The target is a BLUF domain-containing protein from Aureimonas.

Target sequence: MLIRLTYASLLAHDCGPTCINDIVALSAPANQSRGITGVLAVDGERVLQILEGPKEAVVQLYEHIRKDDRHHGVVELDRAIIKAPHFEAWGMVKRSMADAVMLSETL

Starting antibody Fv, numbered sequentially along each chain: VH: QVELVQSGAEVKKPGESLKISCKGSGYTSTTYTIGWVRQAPGKGLEWMGEIFPRELLIEYSPSFQGQVTISADKSISTAYLQWSSLKASDTAMYYCARGRFLLYYLDYWGQGTLVTVSS VL: DIALTQPASVSGSPGQSITISCTGTSSNIGNYNYVSWYQQHPGKAPKLMIYEVSKRASGVSNRFSGSKSGNTASLTISGLQAEDEADYYCSSGASGFGTVVFGGGTKLTVL

Backbone model:
Amino acid sequence: MLIRLTYASLLAHDCGPTCINDIVALSAPANQSRGITGVLAVDGERVLQILEGPKEAVVQLYEHIRKDDRHHGVVELDRAIIKAPHFEAWGMVKRSMADAVMLSETL
Amino acid sequence: QVELVQSGAEVKKPGESLKISCKGSGYTSTTYTIGWVRQAPGKGLEWMGEIFPRELLIEYSPSFQGQVTISADKSISTAYLQWSSLKASDTAMYYCARGRFLLYYLDYWGQGTLVTVSS
Amino acid sequence: DIALTQPASVSGSPGQSITISCTGTSSNIGNYNYVSWYQQHPGKAPKLMIYEVSKRASGVSNRFSGSKSGNTASLTISGLQAEDEADYYCSSGASGFGTVVFGGGTKLTVL
């Protein structure tokens, strides 16, 4: 069973590029092996991420993300059962914050 | 046909409480927010804060944190701005305006609520 | 909070082009593309003119354009008309999920 999950959060003040990658988890190879794809937008301290994939993998990844103390204010914006992934099988695609918000509204 | 309708003008004395409202219509709510903007007589715009009604997430400007309360009743598409004890310096026009969560522009504005606080 | 600096007033003659500046810091205008411009006529609510630095809001004349360079955003009004006489405010995103800061405003006079 496939799901789509959207969340937003605020990065800690000292979180840099390496920190961001660690929080949102997973290089492209790790995402591919778990069947997780989606969109990541980062704008200053703000993060929006859309995750698509097998329910168990997405939920497990989201629980790790939620518990990471290098960001805060984690808000789940949407969770839905889907028939097929919307995104290509290249893991996490970076988008502008405006584009990611628009995608979250239209998916 | 997006519309934000604010409650009417208020004349108050220092120390009194006040709650003003902003009712939105003409759009399907998903990620829209309601922000509050103050404009003192002859002065510029000051962003006070916003509420994301779906999650009841509230952000305040540092200048207004602890000075006012922002709230919403999602069931009637209405946001509120509230003072527990008004001061003469609270005399201003108060606008509500529609934004979108994580985005920074205010695309539709209410007509304003004039609040006058005088002894 | 971080303030954005605008000139207090600008003026121009009908048909001319004018530019209103809005200067912030790297923590707002410099690093982000969420500058907006609002027009306010006397006694009226503000109206969104430009968002995301350079995008015109629905129904806004193409005489209005926006840009930025470094920490400074600019609103340009070409073919100046009498009805353009108003106060103009810039804004930018700041910290948090939707925190906004405004500039001090610029009074445009059409002579």

The structures and binding effects described here, however plausible, are computed predictions rather than measurements.

## Variant 1: VH position 31

VH Thr31Leu is predicted to strengthen binding over the starting design. In CDR-H1, threonine hydrogen-bonds to the target's helical Glu105 through both backbone and side chain, whereas leucine only rests against it. Meanwhile, backbone hydrogen bonding to target Arg46 shifts from VL Ala94 and Gly96 to VH Leu102. The gain may therefore reflect a resettled interface as much as the larger side chain. This variant becomes the running best.

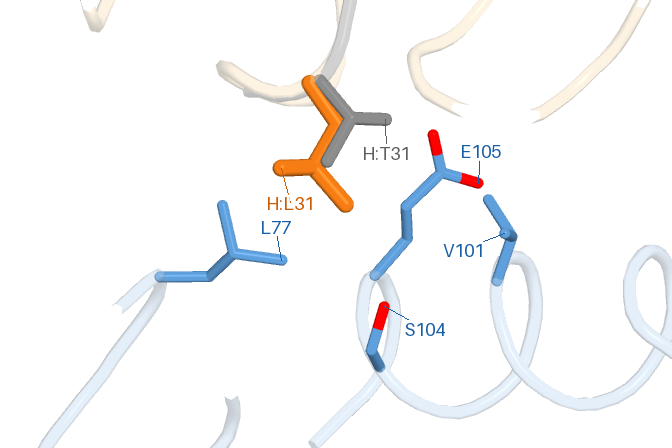
VH Thr31Leu, with the old side chain in gray, the new one in orange, and target Leu77, Val101, Ser104 and Glu105 in blue. Dashes in these pictures mark polar contacts in a single prediction; the text follows the consensus of the predictions, so the two can differ.

## Variant 2: VH position 54

With VH Arg54Lys, predicted affinity rises. Lysine keeps this CDR-H2 position against target Leu77, although arginine's hydrogen bond to that residue's backbone is absent in this model. Nearby, VH Leu57 comes into contact with target Val75. The slimmer cation may let the loop lie closer to these hydrophobic strand residues. The mutation is carried forward.

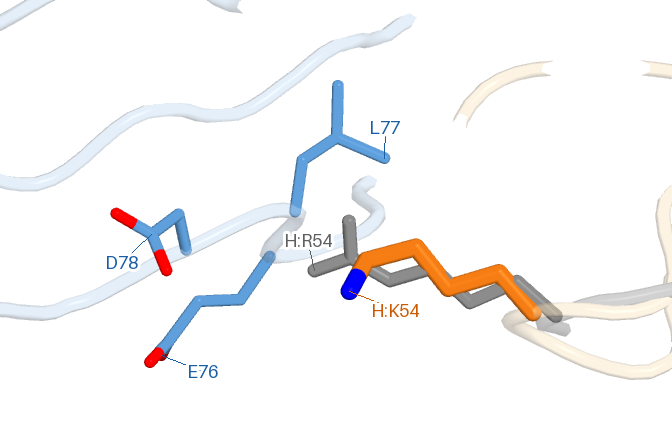
VH Arg54Lys beside target Glu76, Leu77 and Asp78.

## Variant 3: VL position 31

VL Asn31Arg ranks about level with the running best. Asparagine has no stable target partner, while arginine reaches from CDR-L1 to form a salt bridge with target Glu45. VL Tyr32 also bonds to that glutamate but leaves target Gly44, and VH Leu102 loses its packing against target Ala8 and Arg46. Gains and losses plausibly cancel, and the variant is set aside.

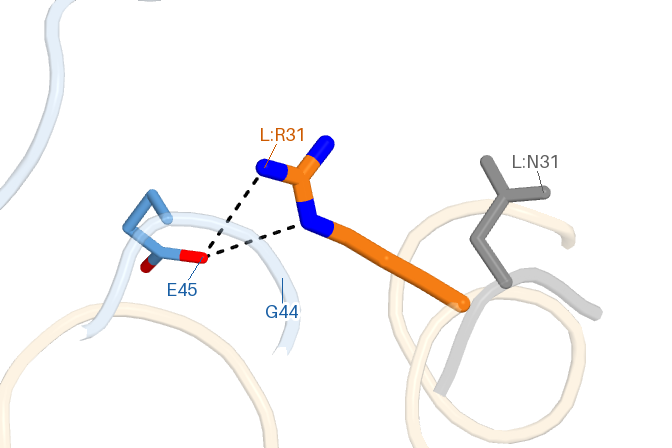
VL Asn31Arg near target Gly44 and Glu45.

## Variant 4: VL position 95

VL Ser95Gly outperforms the running best in silico. Both serine and glycine merely graze target Glu45, so direct contact explains little. Further along CDR-L3, VL Phe97 gains a backbone hydrogen bond to target Arg46, while VL Tyr34 stops packing against that arginine. Glycine's flexibility may help the loop position its backbone for the new bond. The mutation is retained.

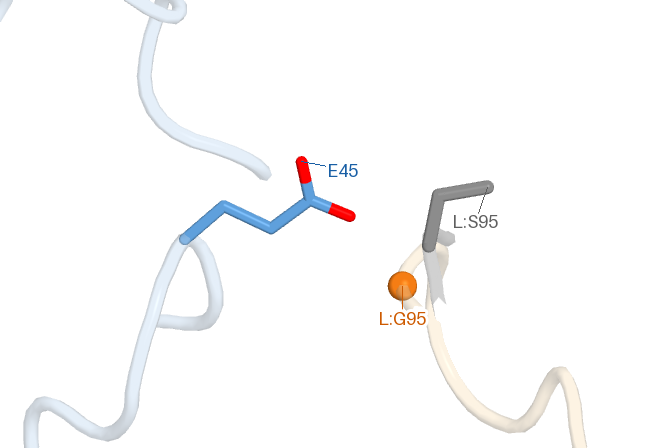
VL Ser95Gly next to target Glu45.

## Variant 5: VH 55 and VL 96

VH Glu55Leu + VL Gly96Ala ranks far lower than the running best. Beforehand, VH Glu55 lies against target Val75 and the VL Gly96 backbone bonds to target Glu45. The variant cannot be placed reliably on the target, so its new contacts are unknown, and this comparison cannot assign the loss to either mutation. Neither is kept.

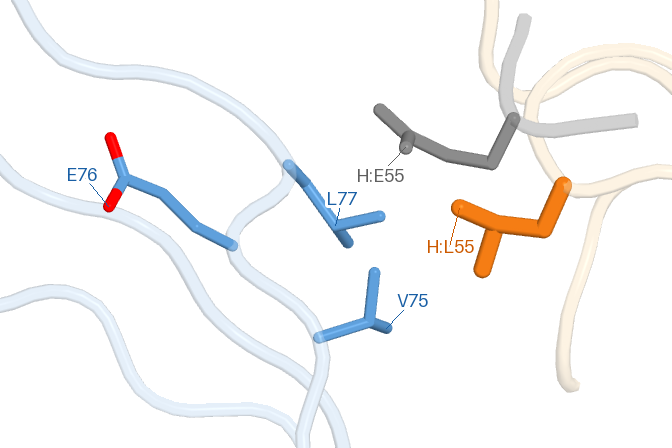
VH Glu55Leu with target Val75, Glu76 and Leu77.

## Variant 6: VH 104 and VL 31

VH Tyr104Phe + VL Asn31Arg is expected to enhance affinity. In CDR-H3, phenylalanine gives up tyrosine's hydrogen bond to target Arg46 but preserves the ring contact. VL position 31, previously unengaged, forms a salt bridge with target Glu45. VL Tyr32 adds packing with target Asp43 and a hydrogen bond to target Glu45, while VL Tyr34 switches its hydrogen bond from target Asp43 to the backbone of target Ala98. A positive charge should suit this acidic patch, but the arginine alone gave no advantage earlier, so the gain is credited to the pair. Both enter the running best.

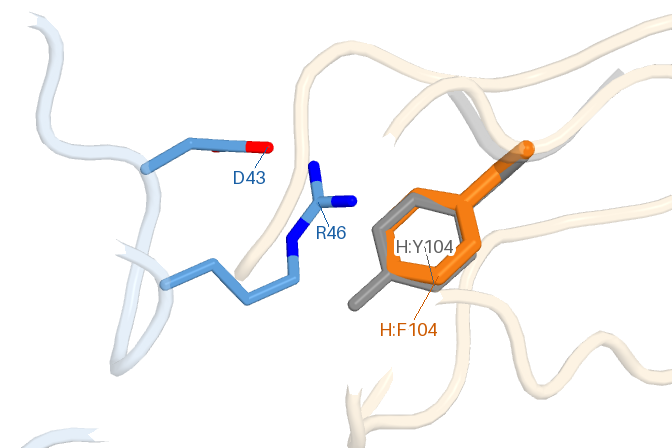
VH Tyr104Phe beside target Asp43 and Arg46.

## Variant 7: VL position 99

VL Thr99Ser leaves predicted affinity essentially unchanged. Neither residue at this CDR-L3 position engages the target consistently. The bond from VL Tyr34 to the backbone of target Ala98 disappears at no evident cost. Threonine stays.

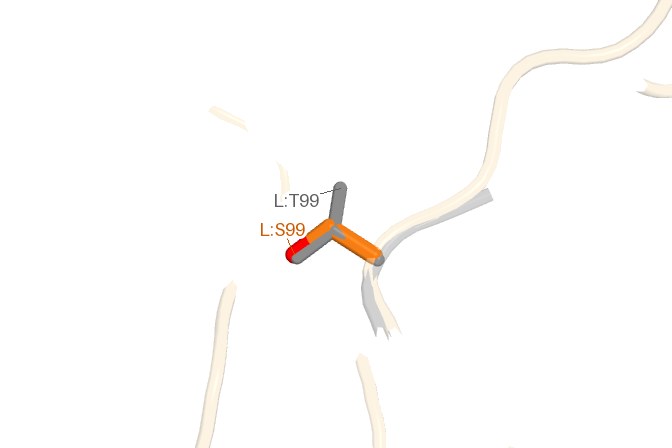
VL Thr99Ser, with no target residue close enough to show.

## Variant 8: VL position 97

VL Phe97Ile is predicted to weaken binding greatly. The phenylalanine covers target Ala8, Ser9 and Leu10, and its backbone bonds to target Arg46. With isoleucine, no dependable binding arrangement emerges. A shorter, β-branched side chain is probably a poor substitute for a broad ring on this strand, and the mutation is rejected.

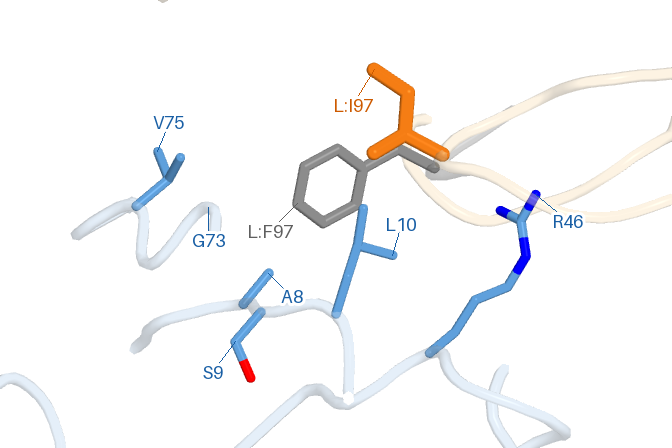
VL Phe97Ile among target residues including Ala8, Ser9, Leu10 and Arg46.

## Variant 9: VH position 56

VH Leu56Asp performs much like the running best in silico. This CDR-H2 position makes no lasting target contact before or after, which may explain why a charge can replace a hydrophobic group. VH Ser29 loses its packing with target Glu105 without apparent consequence. Leucine is kept.

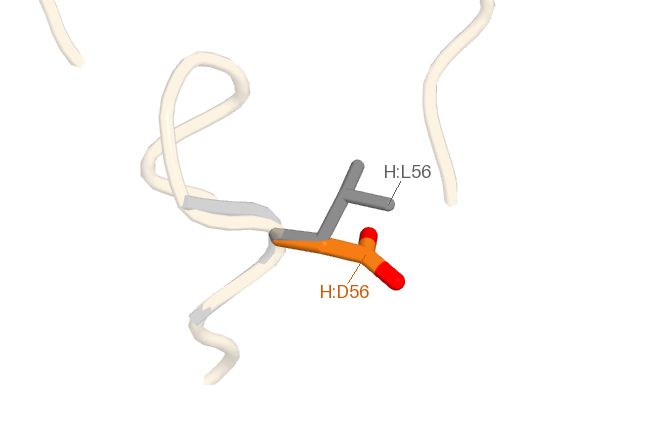
VH Leu56Asp, with no target residue within drawing range.

## Variant 10: VH position 31

Predicted affinity holds steady with VH Leu31Phe. Leucine touches target Glu105, and the ring extends further to target Leu77 and Ser104, but VH Ser29 no longer packs against the glutamate. Wider contact thus brings no clear benefit, and leucine remains.

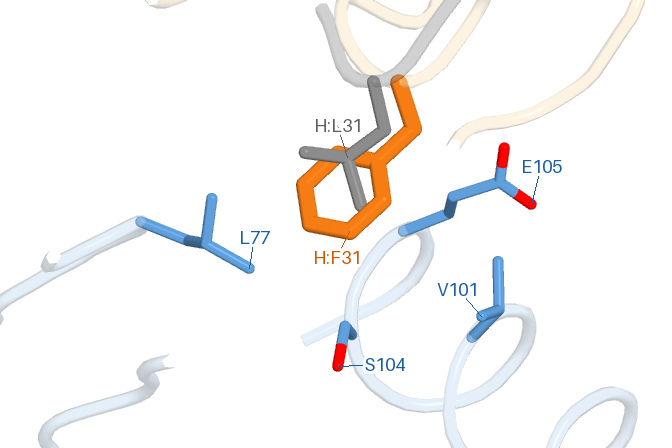
VH Leu31Phe near target Leu77, Val101, Ser104 and Glu105.

## Variant 11: VH position 104

The reversion VH Phe104Tyr ranks about the same as the running best. The ring still meets target Arg46 and the hydrogen bond returns, while VL Tyr32 and Tyr34 lose their packing with target Asp43. Either aromatic residue appears adequate, suggesting that removing the hydroxyl does not by itself explain variant 6. Phenylalanine stays.

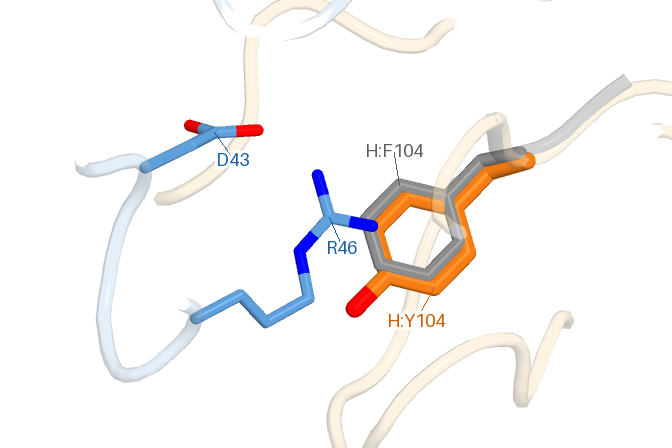
VH Phe104Tyr with target Asp43 and Arg46.

## Variant 12: VL position 97

VL Phe97Met is expected to reduce affinity. Methionine still spans target Ala8, Ser9 and Leu10, but the backbone bond to target Arg46 is lost, as is the contact between VL Tyr32 and target Asp43. The penalty is smaller than with isoleucine, perhaps because a long, flexible chain imitates the ring's reach, though not its flat shape. The mutation is dropped.

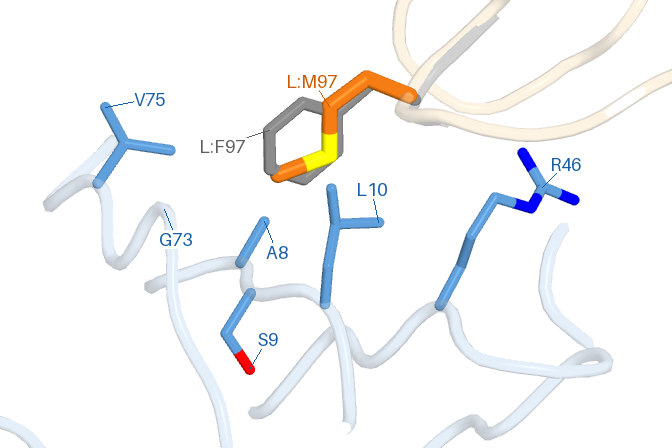
VL Phe97Met alongside target residues including Ala8, Ser9, Leu10 and Arg46.

## Variant 13: VL position 96

With VL Gly96Ala, predicted affinity falls sharply. Alanine touches target Leu10 but lacks glycine's backbone bond to target Glu45. Although VL Tyr34 gains hydrogen bonds to target Asp43 and Arg46, VH Ser29 loses its bond to target Glu105, and VH Leu57 and Phe101 part from target Val75 and Ala8, respectively. The added methyl group seems to disturb CDR-L3 enough to shift the whole interface, which could also account for variant 5. Glycine is retained.

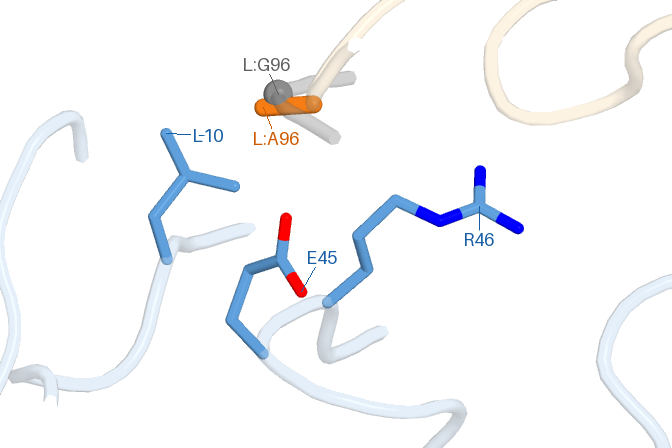
VL Gly96Ala near target Leu10, Glu45 and Arg46.

## Variant 14: VH 100 and VL 97

VH Arg100Tyr + VL Phe97Thr underperforms in silico by a wide margin. The VH mutation exchanges a salt bridge with target Glu105 for contact with target Met102. The small VL threonine reaches only target Leu10, giving up target Ala8 and Ser9 and the backbone bond to target Arg46. New contacts from VH Thr30 to target Glu105 and from VL Tyr32 to target Glu45 do not compensate. Losing the VL ring is a likely contributor, but the salt bridge's share is unresolved. The pair is rejected.

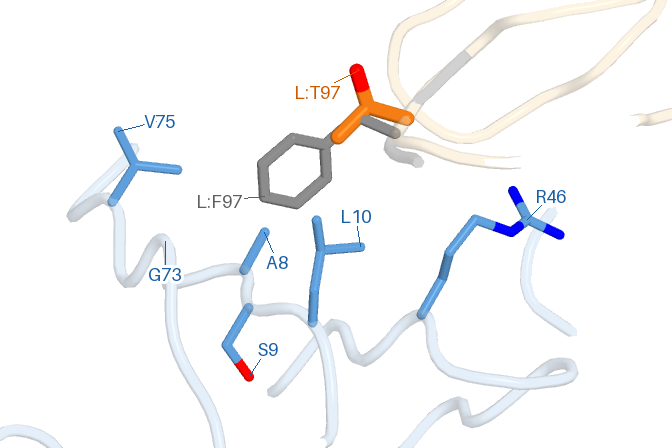
VL Phe97Thr with target residues including Ala8, Ser9, Leu10 and Arg46.

## Variant 15: VH position 55

VH Glu55Ile is predicted to leave binding much as it is. Isoleucine, like glutamate, rests on target Val75. VH Leu31 gains contact with target Ser104, but VH Leu57 leaves target Val75, and VL Tyr32 and Tyr34 leave target Asp43. Any advantage of the more hydrophobic pairing may be offset, and the running best stands.

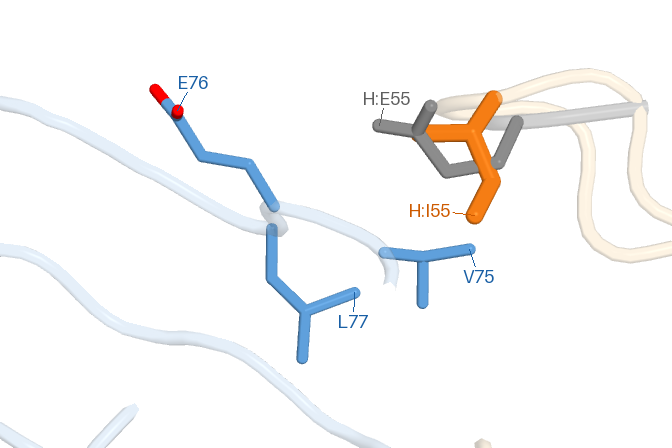
VH Glu55Ile beside target Val75, Glu76 and Leu77.

## Variant 16: VH 31 and VL 96

VH Leu31Phe + VL Gly96Pro ranks far lower than the running best. No trustworthy complex is obtained, leaving unknown the fate of the VH contact with target Glu105 and the VL backbone bond to target Glu45. Since VH Leu31Phe alone is tolerated, proline is the likelier cause: it restricts the backbone and lacks an amide hydrogen. Neither mutation is adopted.

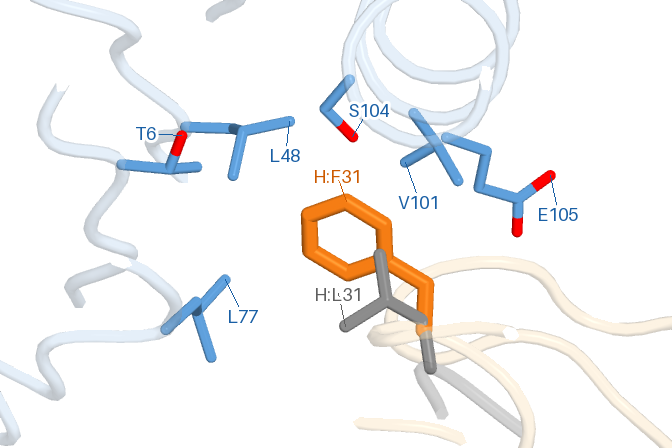
VH Leu31Phe among target residues including Leu77, Val101, Ser104 and Glu105.

## Variant 17: VH 102 and VL 34

VH Leu102Val + VL Tyr34Phe roughly matches the running best in silico. Valine keeps the backbone bond to target Arg46 and the contact with target Met97, but falls short of target Ala8, Leu48 and Val101. VL Phe34 stays on target Asp43 and trades the bond to target Ala98 for contact with target Met97. VL Tyr32 and Asn33 also make new contacts along target residues 43 to 45, possibly balancing the reduced CDR-H3 packing. The pair is not carried forward.

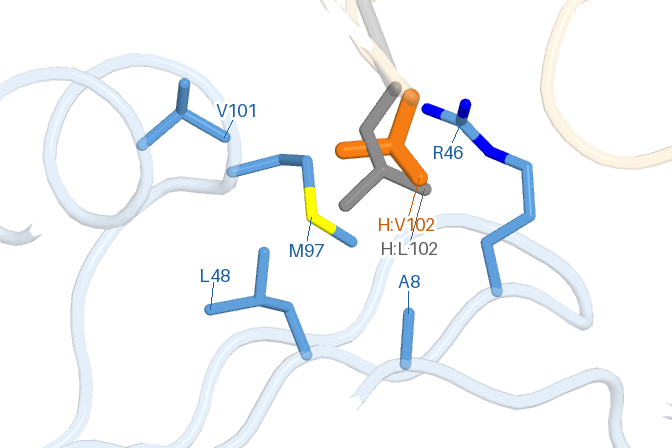
VH Leu102Val with target Ala8, Arg46, Leu48, Met97 and Val101.

## Variant 18: VH position 55

VH Glu55Val has little effect on predicted affinity. Valine preserves the contact with target Val75, although VH Leu57 withdraws from that residue and VL Tyr34 loses its bond to target Ala98. As with isoleucine, the result suggests that the negative charge is dispensable here. The running best is unchanged.

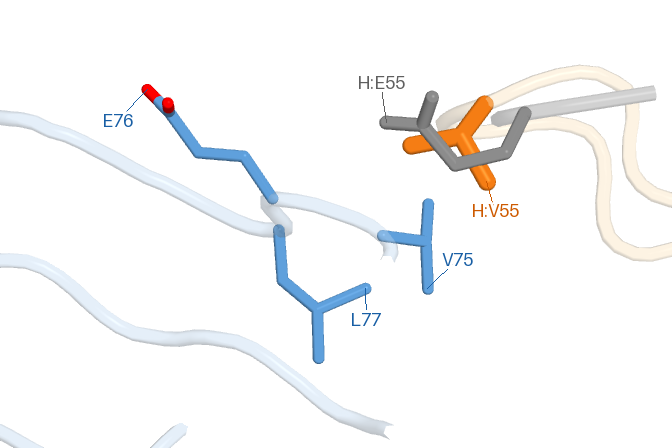
VH Glu55Val near target Val75, Glu76 and Leu77.

## The final design and the target's preferences

The best design overall is variant 6, which ranks far higher than the start. It carries VH Thr31Leu + Arg54Lys + Tyr104Phe and VL Asn31Arg + Ser95Gly, and its interface is modelled with confidence.

Final sequence: VH: QVELVQSGAEVKKPGESLKISCKGSGYTSTLYTIGWVRQAPGKGLEWMGEIFPKELLIEYSPSFQGQVTISADKSISTAYLQWSSLKASDTAMYYCARGRFLLFYLDYWGQGTLVTVSS VL: DIALTQPASVSGSPGQSITISCTGTSSNIGRYNYVSWYQQHPGKAPKLMIYEVSKRASGVSNRFSGSKSGNTASLTISGLQAEDEADYYCSSGAGGFGTVVFGGGTKLTVL

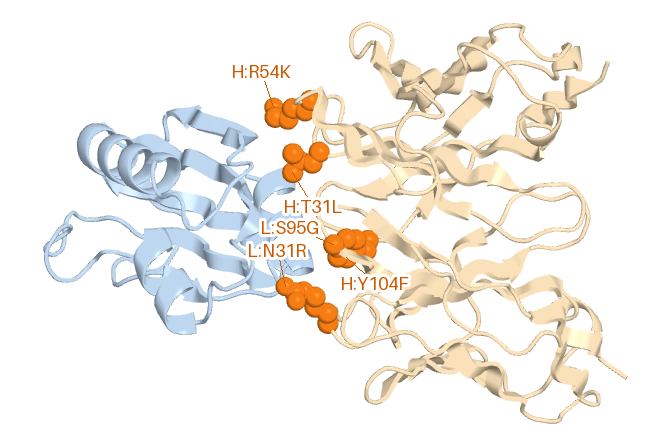
The final complex, with the target in pale blue, the binder in pale orange, and side chains that differ from the start as orange spheres.

The predictions most clearly favor a CDR-L3 with glycines at VL 95 and 96 and phenylalanine at VL 97, so that the ring covers target Ala8 to Leu10 while the backbone bonds to target Glu45 and Arg46. Beside it, VH Phe101, Leu102 and Leu103 supply hydrophobic contact across the target's strands and its helix at Met97 to Val101. Either phenylalanine or tyrosine at VH 104 serves against target Arg46.

Around this core, the models prefer leucine to threonine at VH 31, with phenylalanine comparable to leucine, and lysine to arginine at VH 54. Arginines at VH 100 and VL 31 complement target Glu105 and Glu45, respectively, although neither shows a benefit in isolation. VH 55 accepts glutamate, isoleucine or valine, and VH 56 and VL 99 tolerate the substitutions tried. Above all, the predictions argue against adding a side chain at VL 96 or replacing the aromatic ring at VL 97.